Editing a nanobody against a SinR family protein

The target was a SinR family protein, or possibly one domain of it: MNTILIGYDLNKKGQNYETLISEIKKLGTWWHCLDSTWLIKSNATPVSILEKLKQFIDSNDELFITQIYNNSAWIGFNKECSDWLRQNL

The starting binder was a 120-residue nanobody: QVQLQESGGGLVQAGGSLRLSCAASGSTSRIWYMGWYRQAPGKEREQVAGILSSGYTSYADSVKGRFTISRDNDTVYLQMNSLKPEDTAVYYCAAERLGPSDRGGDYPYWGQGTQVTVSS

Structure prediction before any mutation:
Amino acid sequence: MNTILIGYDLNKKGQNYETLISEIKKLGTWWHCLDSTWLIKSNATPVSILEKLKQFIDSNDELFITQIYNNSAWIGFNKECSDWLRQNL
Amino acid sequence: QVQLQESGGGLVQAGGSLRLSCAASGSTSRIWYMGWYRQAPGKEREQVAGILSSGYTSYADSVKGRFTISRDNDTVYLQMNSLKPEDTAVYYCAAERLGPSDRGGDYPYWGQGTQVTVSS
């Protein structure tokens, strides 16, 4: 299984982004320790994830999806968030 | 370890207004989502309104223009205007903290619910 990063910027026009969030949660086990950034464990490709998620955002939103590797660094997270990164990156 | 305490429910005539409040306590750091849900007898619980820590809001189609969600730190409010009998339900506050899915990040915390009854 790969680790996939999903990042977004959502505008303030009051769109219903709860469906977007629900669909991200369905993709696999997740790490959500930054407001607008998720890591998920999945065998799906970034392109296939984008095709699924893009129907839940509007033309003013930004969405970025990429596979990430174990060459990572982080600071400032609590124990639960840091432990997940140590175990899964 | 988030406790949610709701207030503001009651009986009101159609066309009236109510303001619900929900205060979060306990391990409230990094609550990124707070929202309101409702459940009428014999119906499934449905989302009414939500607010993200970024300030983004969402509303069910049935309440758009009538209800307003707002948040001040760890307290969320629902201003309900132009109430209709179909708004009658138990209203539940919900909150989610940032975290990994296996450590409570995928489990919303719920309040006890507060009854809202709108008479015709």
């Amino acid at each position: 299984m790969n680790t996939i990063l999903i990042g977004y910027d959502l505008n303030k026009k009051g769109q219903n982004y709860e469906t977007l969030i629900s669909e991200i949660k369905k993709l696999g086990t997740w790490w959500h320790c930054l407001d607008s950034t998720w890591l998920i464990k999945s065998n799906a490709t970034p392109v296939s994830i984008l095709e699924k998620l893009k129907q839940f955002i509007d033309s003013n939103d930004e969405l970025f999806i990429t596979q990430i590797y174990n060459n990572s660094a982080w600071i400032g997270f609590n124990k639960e968030c840091s432990d997940w990164l140590r175990q899964n990156l | 370890q988030v406790q949610l305490q709701e207030s503001g429910g009651g009986l009101v005539q159609a066309g009236g207004s109510l303001r619900l409040s929900c205060a979060a306590s306990g391990s409230t750091s990094r609550i990124w989502y707070m929202g309101w849900y409702r459940q009428a007898p014999g119906k499934e619980r449905e989302q009414v309104a939500g607010i993200l820590s970024s300030g983004y809001t969402s509303y069910a189609d049935s309440v758009k223009g009538r209800f307003t969600i707002s948040r001040d730190n760890d307290t969320v409010y629902l201003q309900m205007n132009s109430l209709k009998p179909e708004d009658t339900a138990v209203y539940y506050c919900a909150a989610e903290r940032l975290g990994p899915s296996d450590r409570g990040g995928d489990y919303p915390y719920w309040g006890q619910g507060t009854q809202v009854t709108v008479s015709s």

Numbering runs sequentially along each chain, without antibody conventions. All structures and binding effects here were computed, not measured.

At the start, the binder's CDR3 loop lay along the target's Trp30–His32 strand and reached its helical residues Lys25, Glu80 and Trp84. CDR1 met target Glu18, Ile21 and His32, and CDR2 touched the target's Leu10 loop. Each variant below was a set of binder edits compared with its parent, the best design so far.

Tyr56Gln, Glu96Asp and Leu98Val together were computed to be unfavorable. In the parent, Tyr56 hydrogen-bonded to the backbone of target Leu10 and Asn11, Glu96 formed a salt bridge with target Lys25, and Leu98 rested on target His32 and Cys33. Smaller side chains may have fallen short, but the variant could not be placed reliably.

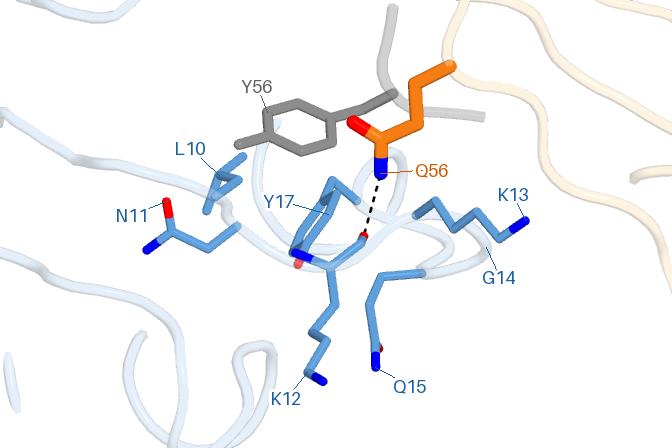
Tyr56Gln near target Leu10, Asn11 and Lys12, with the old side chain gray, the new one orange and the target's residues blue. The close-ups each come from a single predicted structure, whose polar contacts are dashed; only those that persist from model to model count as bonds in the text.

Leu98Gln with Gly99Asn was predicted to bind far worse. Gly99 had paired backbone to backbone with target His32, beside Leu98's nonpolar contact. Polar amides may suit this stretch poorly, though no dependable pose emerged to show it.

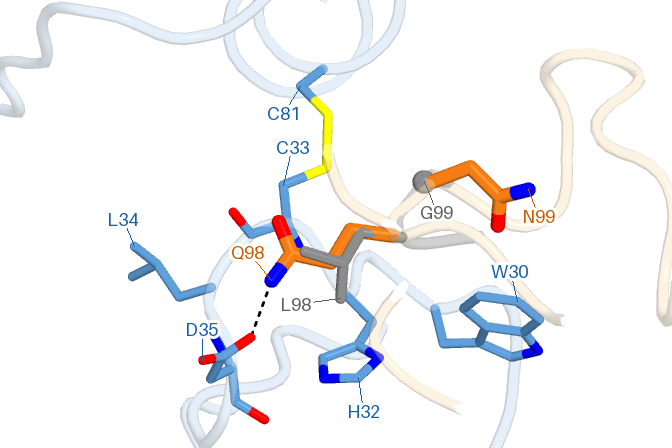
Leu98Gln and Gly99Asn near target Trp30, His32 and Cys33.

Ser101Gly, in CDR3, was predicted to be helpful and was carried forward. Glycine gave up serine's side-chain contacts with target Trp30 but kept the backbone pairing. The binder's Asp102 gained a backbone hydrogen bond to that tryptophan, and its Tyr37 bonded to target Glu18. Removing the side chain perhaps let the loop settle against the strand.

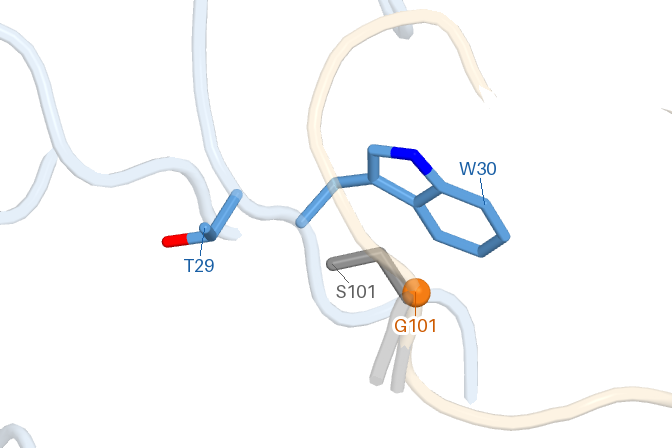
Ser101Gly beside target Thr29 and Trp30.

With Trp32Leu in CDR1, computed binding went down sharply. The tryptophan had covered target Ile21 and His32, whereas leucine touched target Asp35 instead, and the binder's framework Gln47 lost target Glu18. The broad ring probably filled a space that leucine could not.

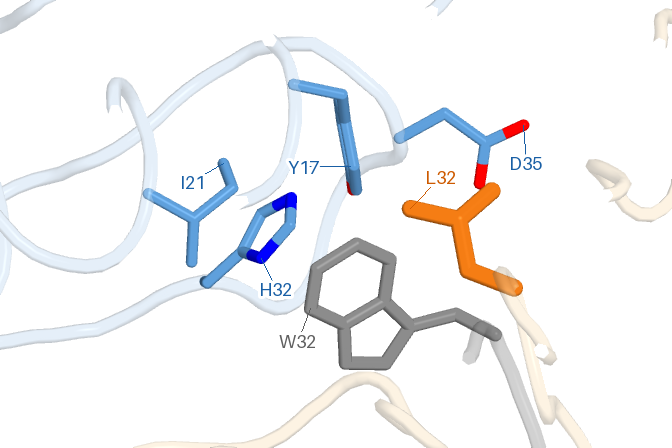
Trp32Leu among target Ile21, His32 and Asp35.

Leu98Trp with Asp102Glu ranked level with the parent and was not kept. Tryptophan extended leucine's contact to target Leu34 and Asp35, and Glu102 retained the backbone bond. However, the binder's Arg30 lost its hydrogen bond to target Cys33, possibly offsetting the extra packing.

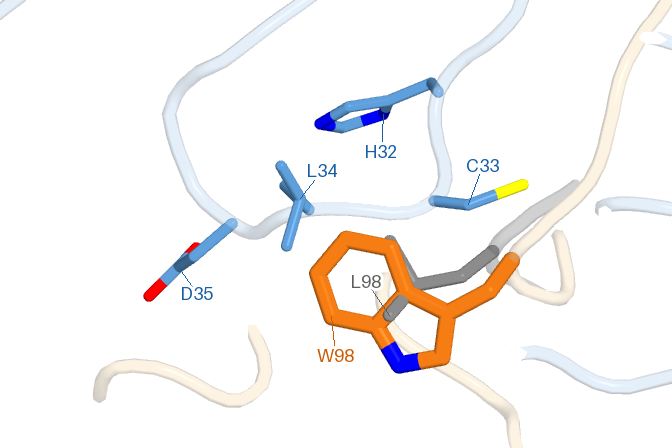
Leu98Trp against target His32, Cys33, Leu34 and Asp35.

Ser58Thr, in CDR2, was predicted to be harmless but offered no gain. One small hydroxyl side chain replaced another, exchanging contact with target Asn16 for neighboring Tyr17.

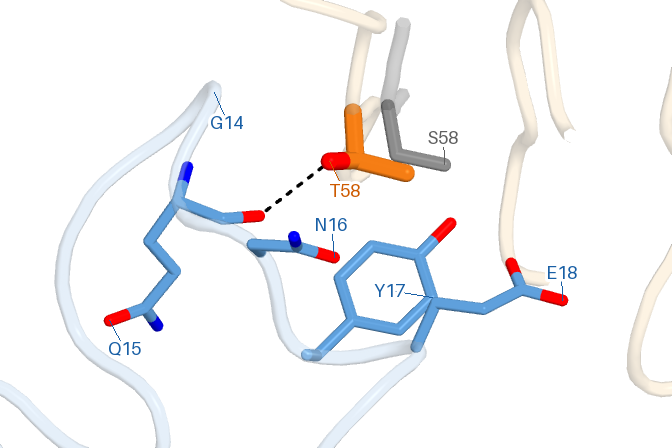
Ser58Thr near target Asn16, Tyr17 and Glu18.

Ser58His, Leu98Thr and Gly101Trp together ranked far worse. The old residues had met target Asn16, His32 and Trp30, respectively, but the new ones had no trustworthy pose. Bulk at binder position 101 may have obstructed backbone pairing, although any of the edits could have contributed.

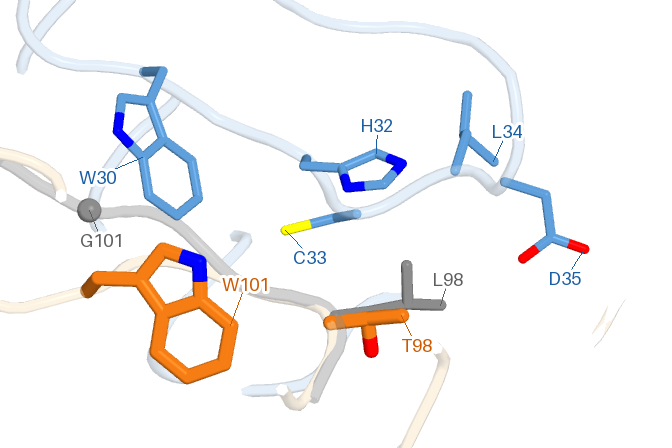
Leu98Thr and Gly101Trp near target Trp30, His32 and Cys33, with the variant laid onto the parent's pose.

Gly101Leu alone was computed to be highly unfavorable. Leucine leaned on target Trp30, but the backbone pairing disappeared and the binder shifted, its CDR2 losing contacts with target Leu10 and Asn16. Added packing apparently could not replace a close backbone approach.

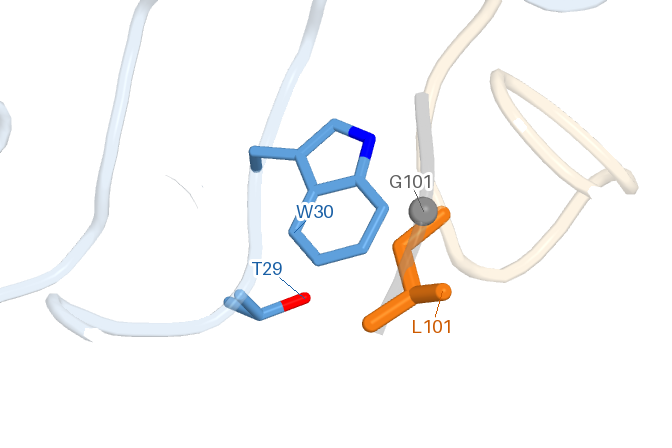
Gly101Leu beside target Thr29 and Trp30.

Leu98Phe with Asp102Glu was predicted to bind better and became the parent. Phenylalanine spread beyond leucine's reach, across target His32 to Asp35, while Glu102 kept its backbone bond. The binder's Ser53 gained a hydrogen bond to target Asp35, and its Arg30 stayed bonded. The earlier Leu98Trp variant also carried Glu102, so phenylalanine seemed the better-fitting ring.

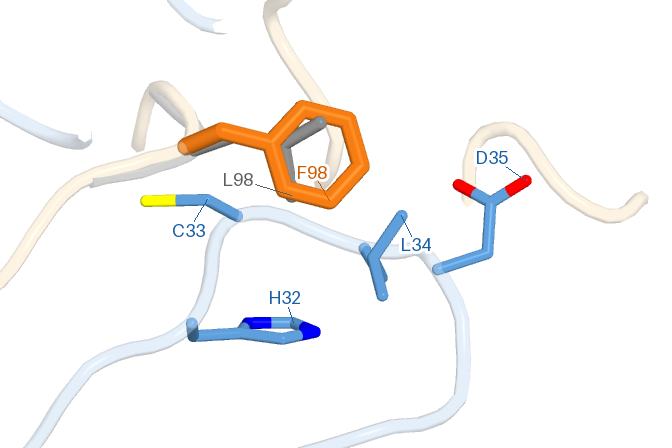
Leu98Phe against target His32, Cys33, Leu34 and Asp35.

Computed binding went up with Pro100Thr, Asp106Glu and Pro108Tyr, and all were carried forward. Proline had only rested against target Glu80 and Trp84. Threonine, which offers a hydroxyl and a backbone NH, hydrogen-bonded to Glu80 and packed against target Trp31 and Trp84. Glu106 and Tyr108 merely grazed the target's Lys25 helix, where their predecessors had no steady contact, while binder Gly105 and Tyr107 gained contacts with target Trp30. No edit's share was isolated.

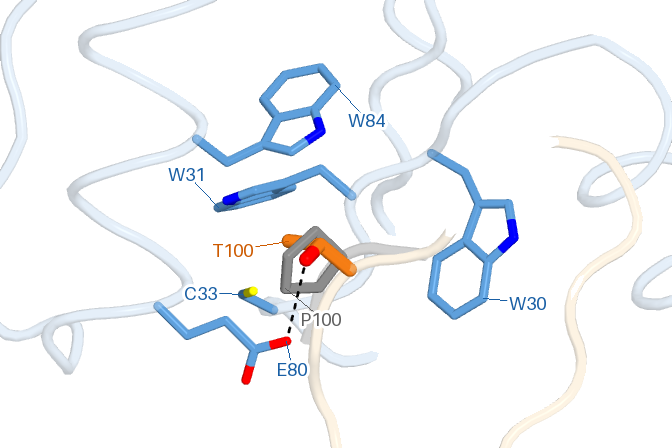
Pro100Thr among target Trp31, Glu80 and Trp84.

Ser58Tyr, Gly104Ser and Tyr107Ala together were predicted to be harmful. Tyr58 added contact with target Glu18, and Ser104 preserved glycine's backbone pairing with target Lys25. Ala107 still touched target Trp30, but without a ring, and binder Gly105 lost its bond there. A weaker hold on that tryptophan was one plausible cause.

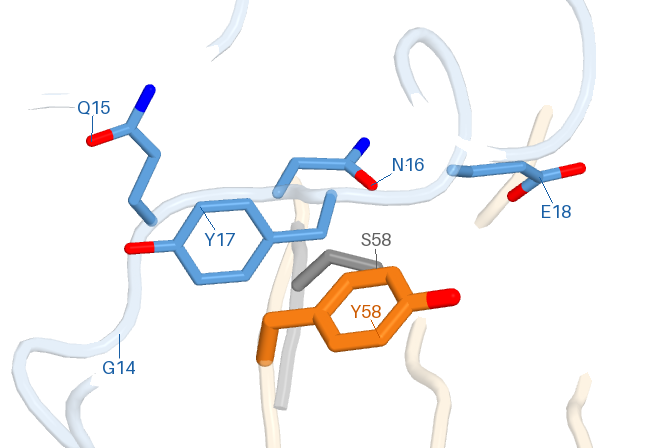
Ser58Tyr near target Asn16, Tyr17 and Glu18.

Tyr56Trp, Glu96Asp and Arg103Tyr ranked far worse as a set. Trp56 lay on target Tyr17, giving up tyrosine's hydrogen bond to target Leu10. Asp96 kept the salt bridge, but Tyr103 lacked arginine's bond to the backbone of target Lys26. These losses may have added up.

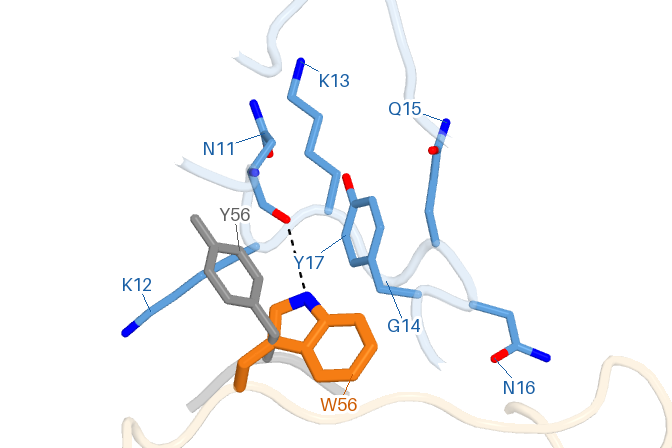
Tyr56Trp near target Asn11, Asn16 and Tyr17.

Trp32His with Gly101Ser was predicted to bind much worse. The smaller histidine still touched the target's His32 but lost its Ile21. Serine kept the pairing with target Trp30, yet binder Glu102 lost its bond there and the pose moved. Earlier single edits suggested that both changes carried a cost.

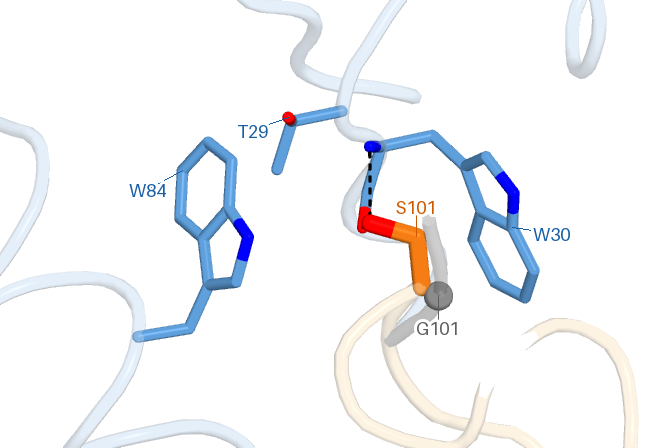
Gly101Ser near target Thr29, Trp30 and Trp84.

Tyr107Ala alone was computed to be unfavorable. Tyrosine had packed against target Trp30, whereas alanine made no lasting contact. This pointed to useful ring packing, and could explain the earlier decline of the variant that included this edit.

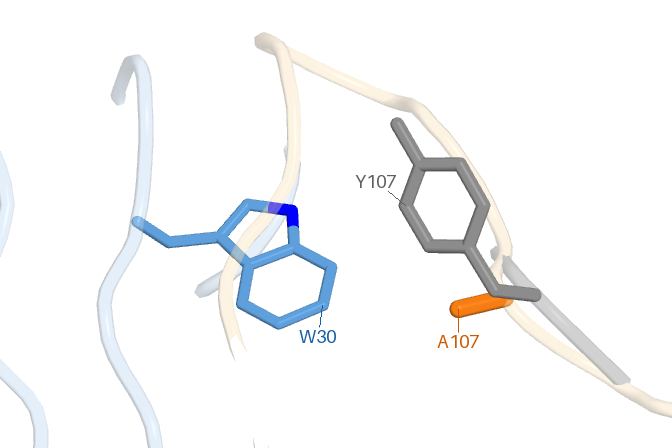
Tyr107Ala beside target Trp30.

Gly101Phe sent computed binding down steeply. The ring found target Trp31, Glu80 and Trp84, but the binder shifted and glycine's pairing with target Trp30 was lost. As with leucine, there seemed to be no room for bulk in the original pose.

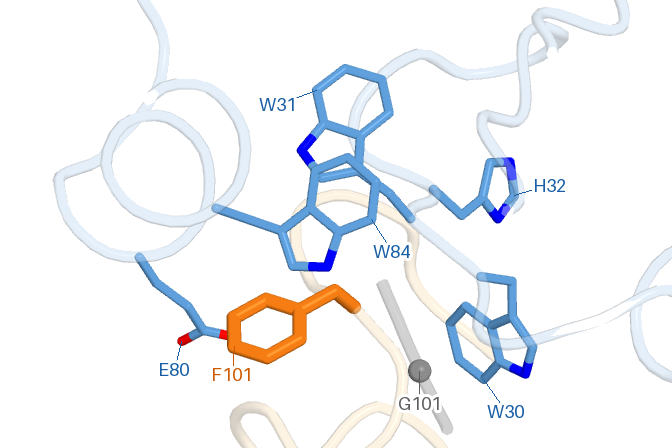
Gly101Phe near target Trp30, Trp31, Glu80 and Trp84, with the parent laid onto the new pose.

Ser58Tyr alone was predicted to be neutral and was not kept. Tyrosine widened serine's contact to span target Gln15 to Tyr17, but binder Tyr33 and Tyr56 lost hydrogen bonds to target Glu18 and Leu10, respectively. The changes may have canceled out.

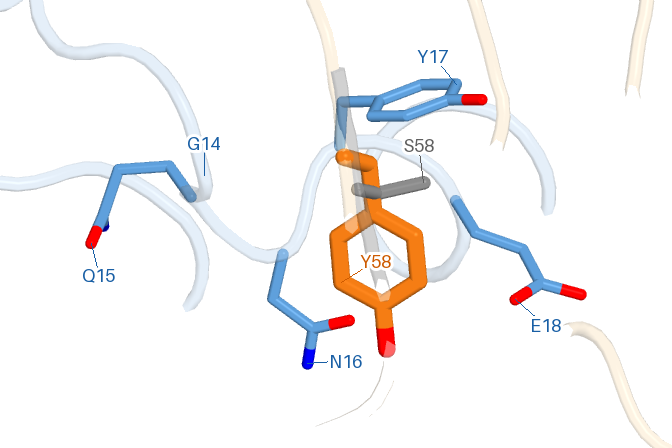
Ser58Tyr against target Gln15, Asn16 and Tyr17.

Glu102Val ranked about the same, leaving the parent in place. Both residues bonded to target Trp30 through their backbone, which probably made the charge dispensable.

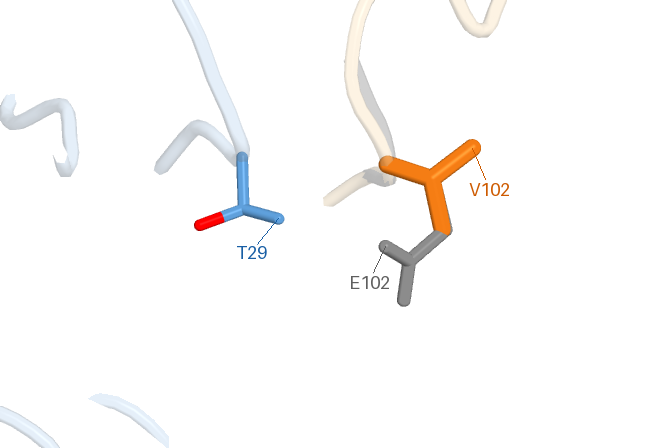
Glu102Val near target Thr29.

Tyr59Lys, in CDR2, left computed binding essentially unchanged and was not adopted. Tyrosine had only brushed target Asn16 and lysine made no steady contact, so little was apparently at stake.

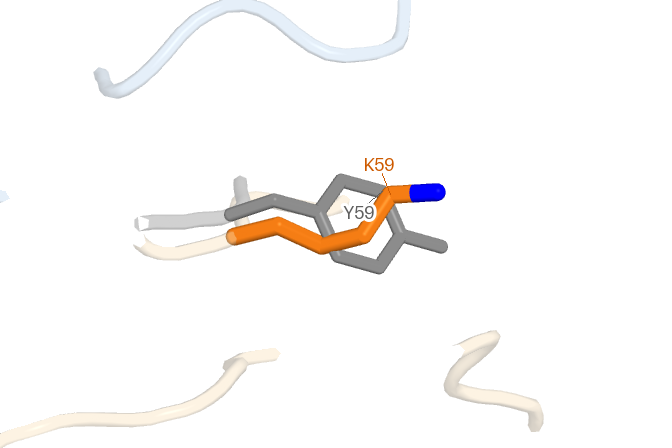
Tyr59Lys, with no target residue close enough to be drawn.

The best design carried Leu98Phe, Pro100Thr, Ser101Gly, Asp102Glu, Asp106Glu and Pro108Tyr, all in CDR3. It had a confidently modelled interface and was predicted to bind far better than the start.

Its sequence was: QVQLQESGGGLVQAGGSLRLSCAASGSTSRIWYMGWYRQAPGKEREQVAGILSSGYTSYADSVKGRFTISRDNDTVYLQMNSLKPEDTAVYYCAAERFGTGERGGEYYYWGQGTQVTVSS

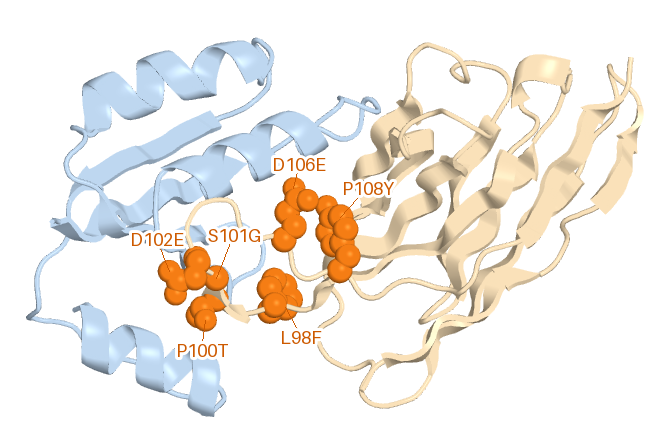
The final complex, with the target pale blue, the binder pale orange and the side chains that differ from the start as orange spheres.

For this target, the predictions favored a CDR3 lying close along the Trp30–His32 strand, paired through the backbones of binder Gly99 and Gly101. They favored aromatic side chains around that pairing: binder Trp32 on target Ile21 and His32, Phe98 over target His32 to Asp35, and Tyr107 on target Trp30. The best design also had polar partners in binder Thr100 for target Glu80, Glu96 for target Lys25, Tyr33 and Gln47 for target Glu18, and Tyr56 and Arg103 for the target's backbone, though none was tested alone. Binder positions 58, 59 and 102 tolerated the single edits tried. The predictions argued against any side chain at binder position 101, especially a bulky one, against shrinking Trp32 or Tyr107, and against counting on new packing that costs existing hydrogen bonds.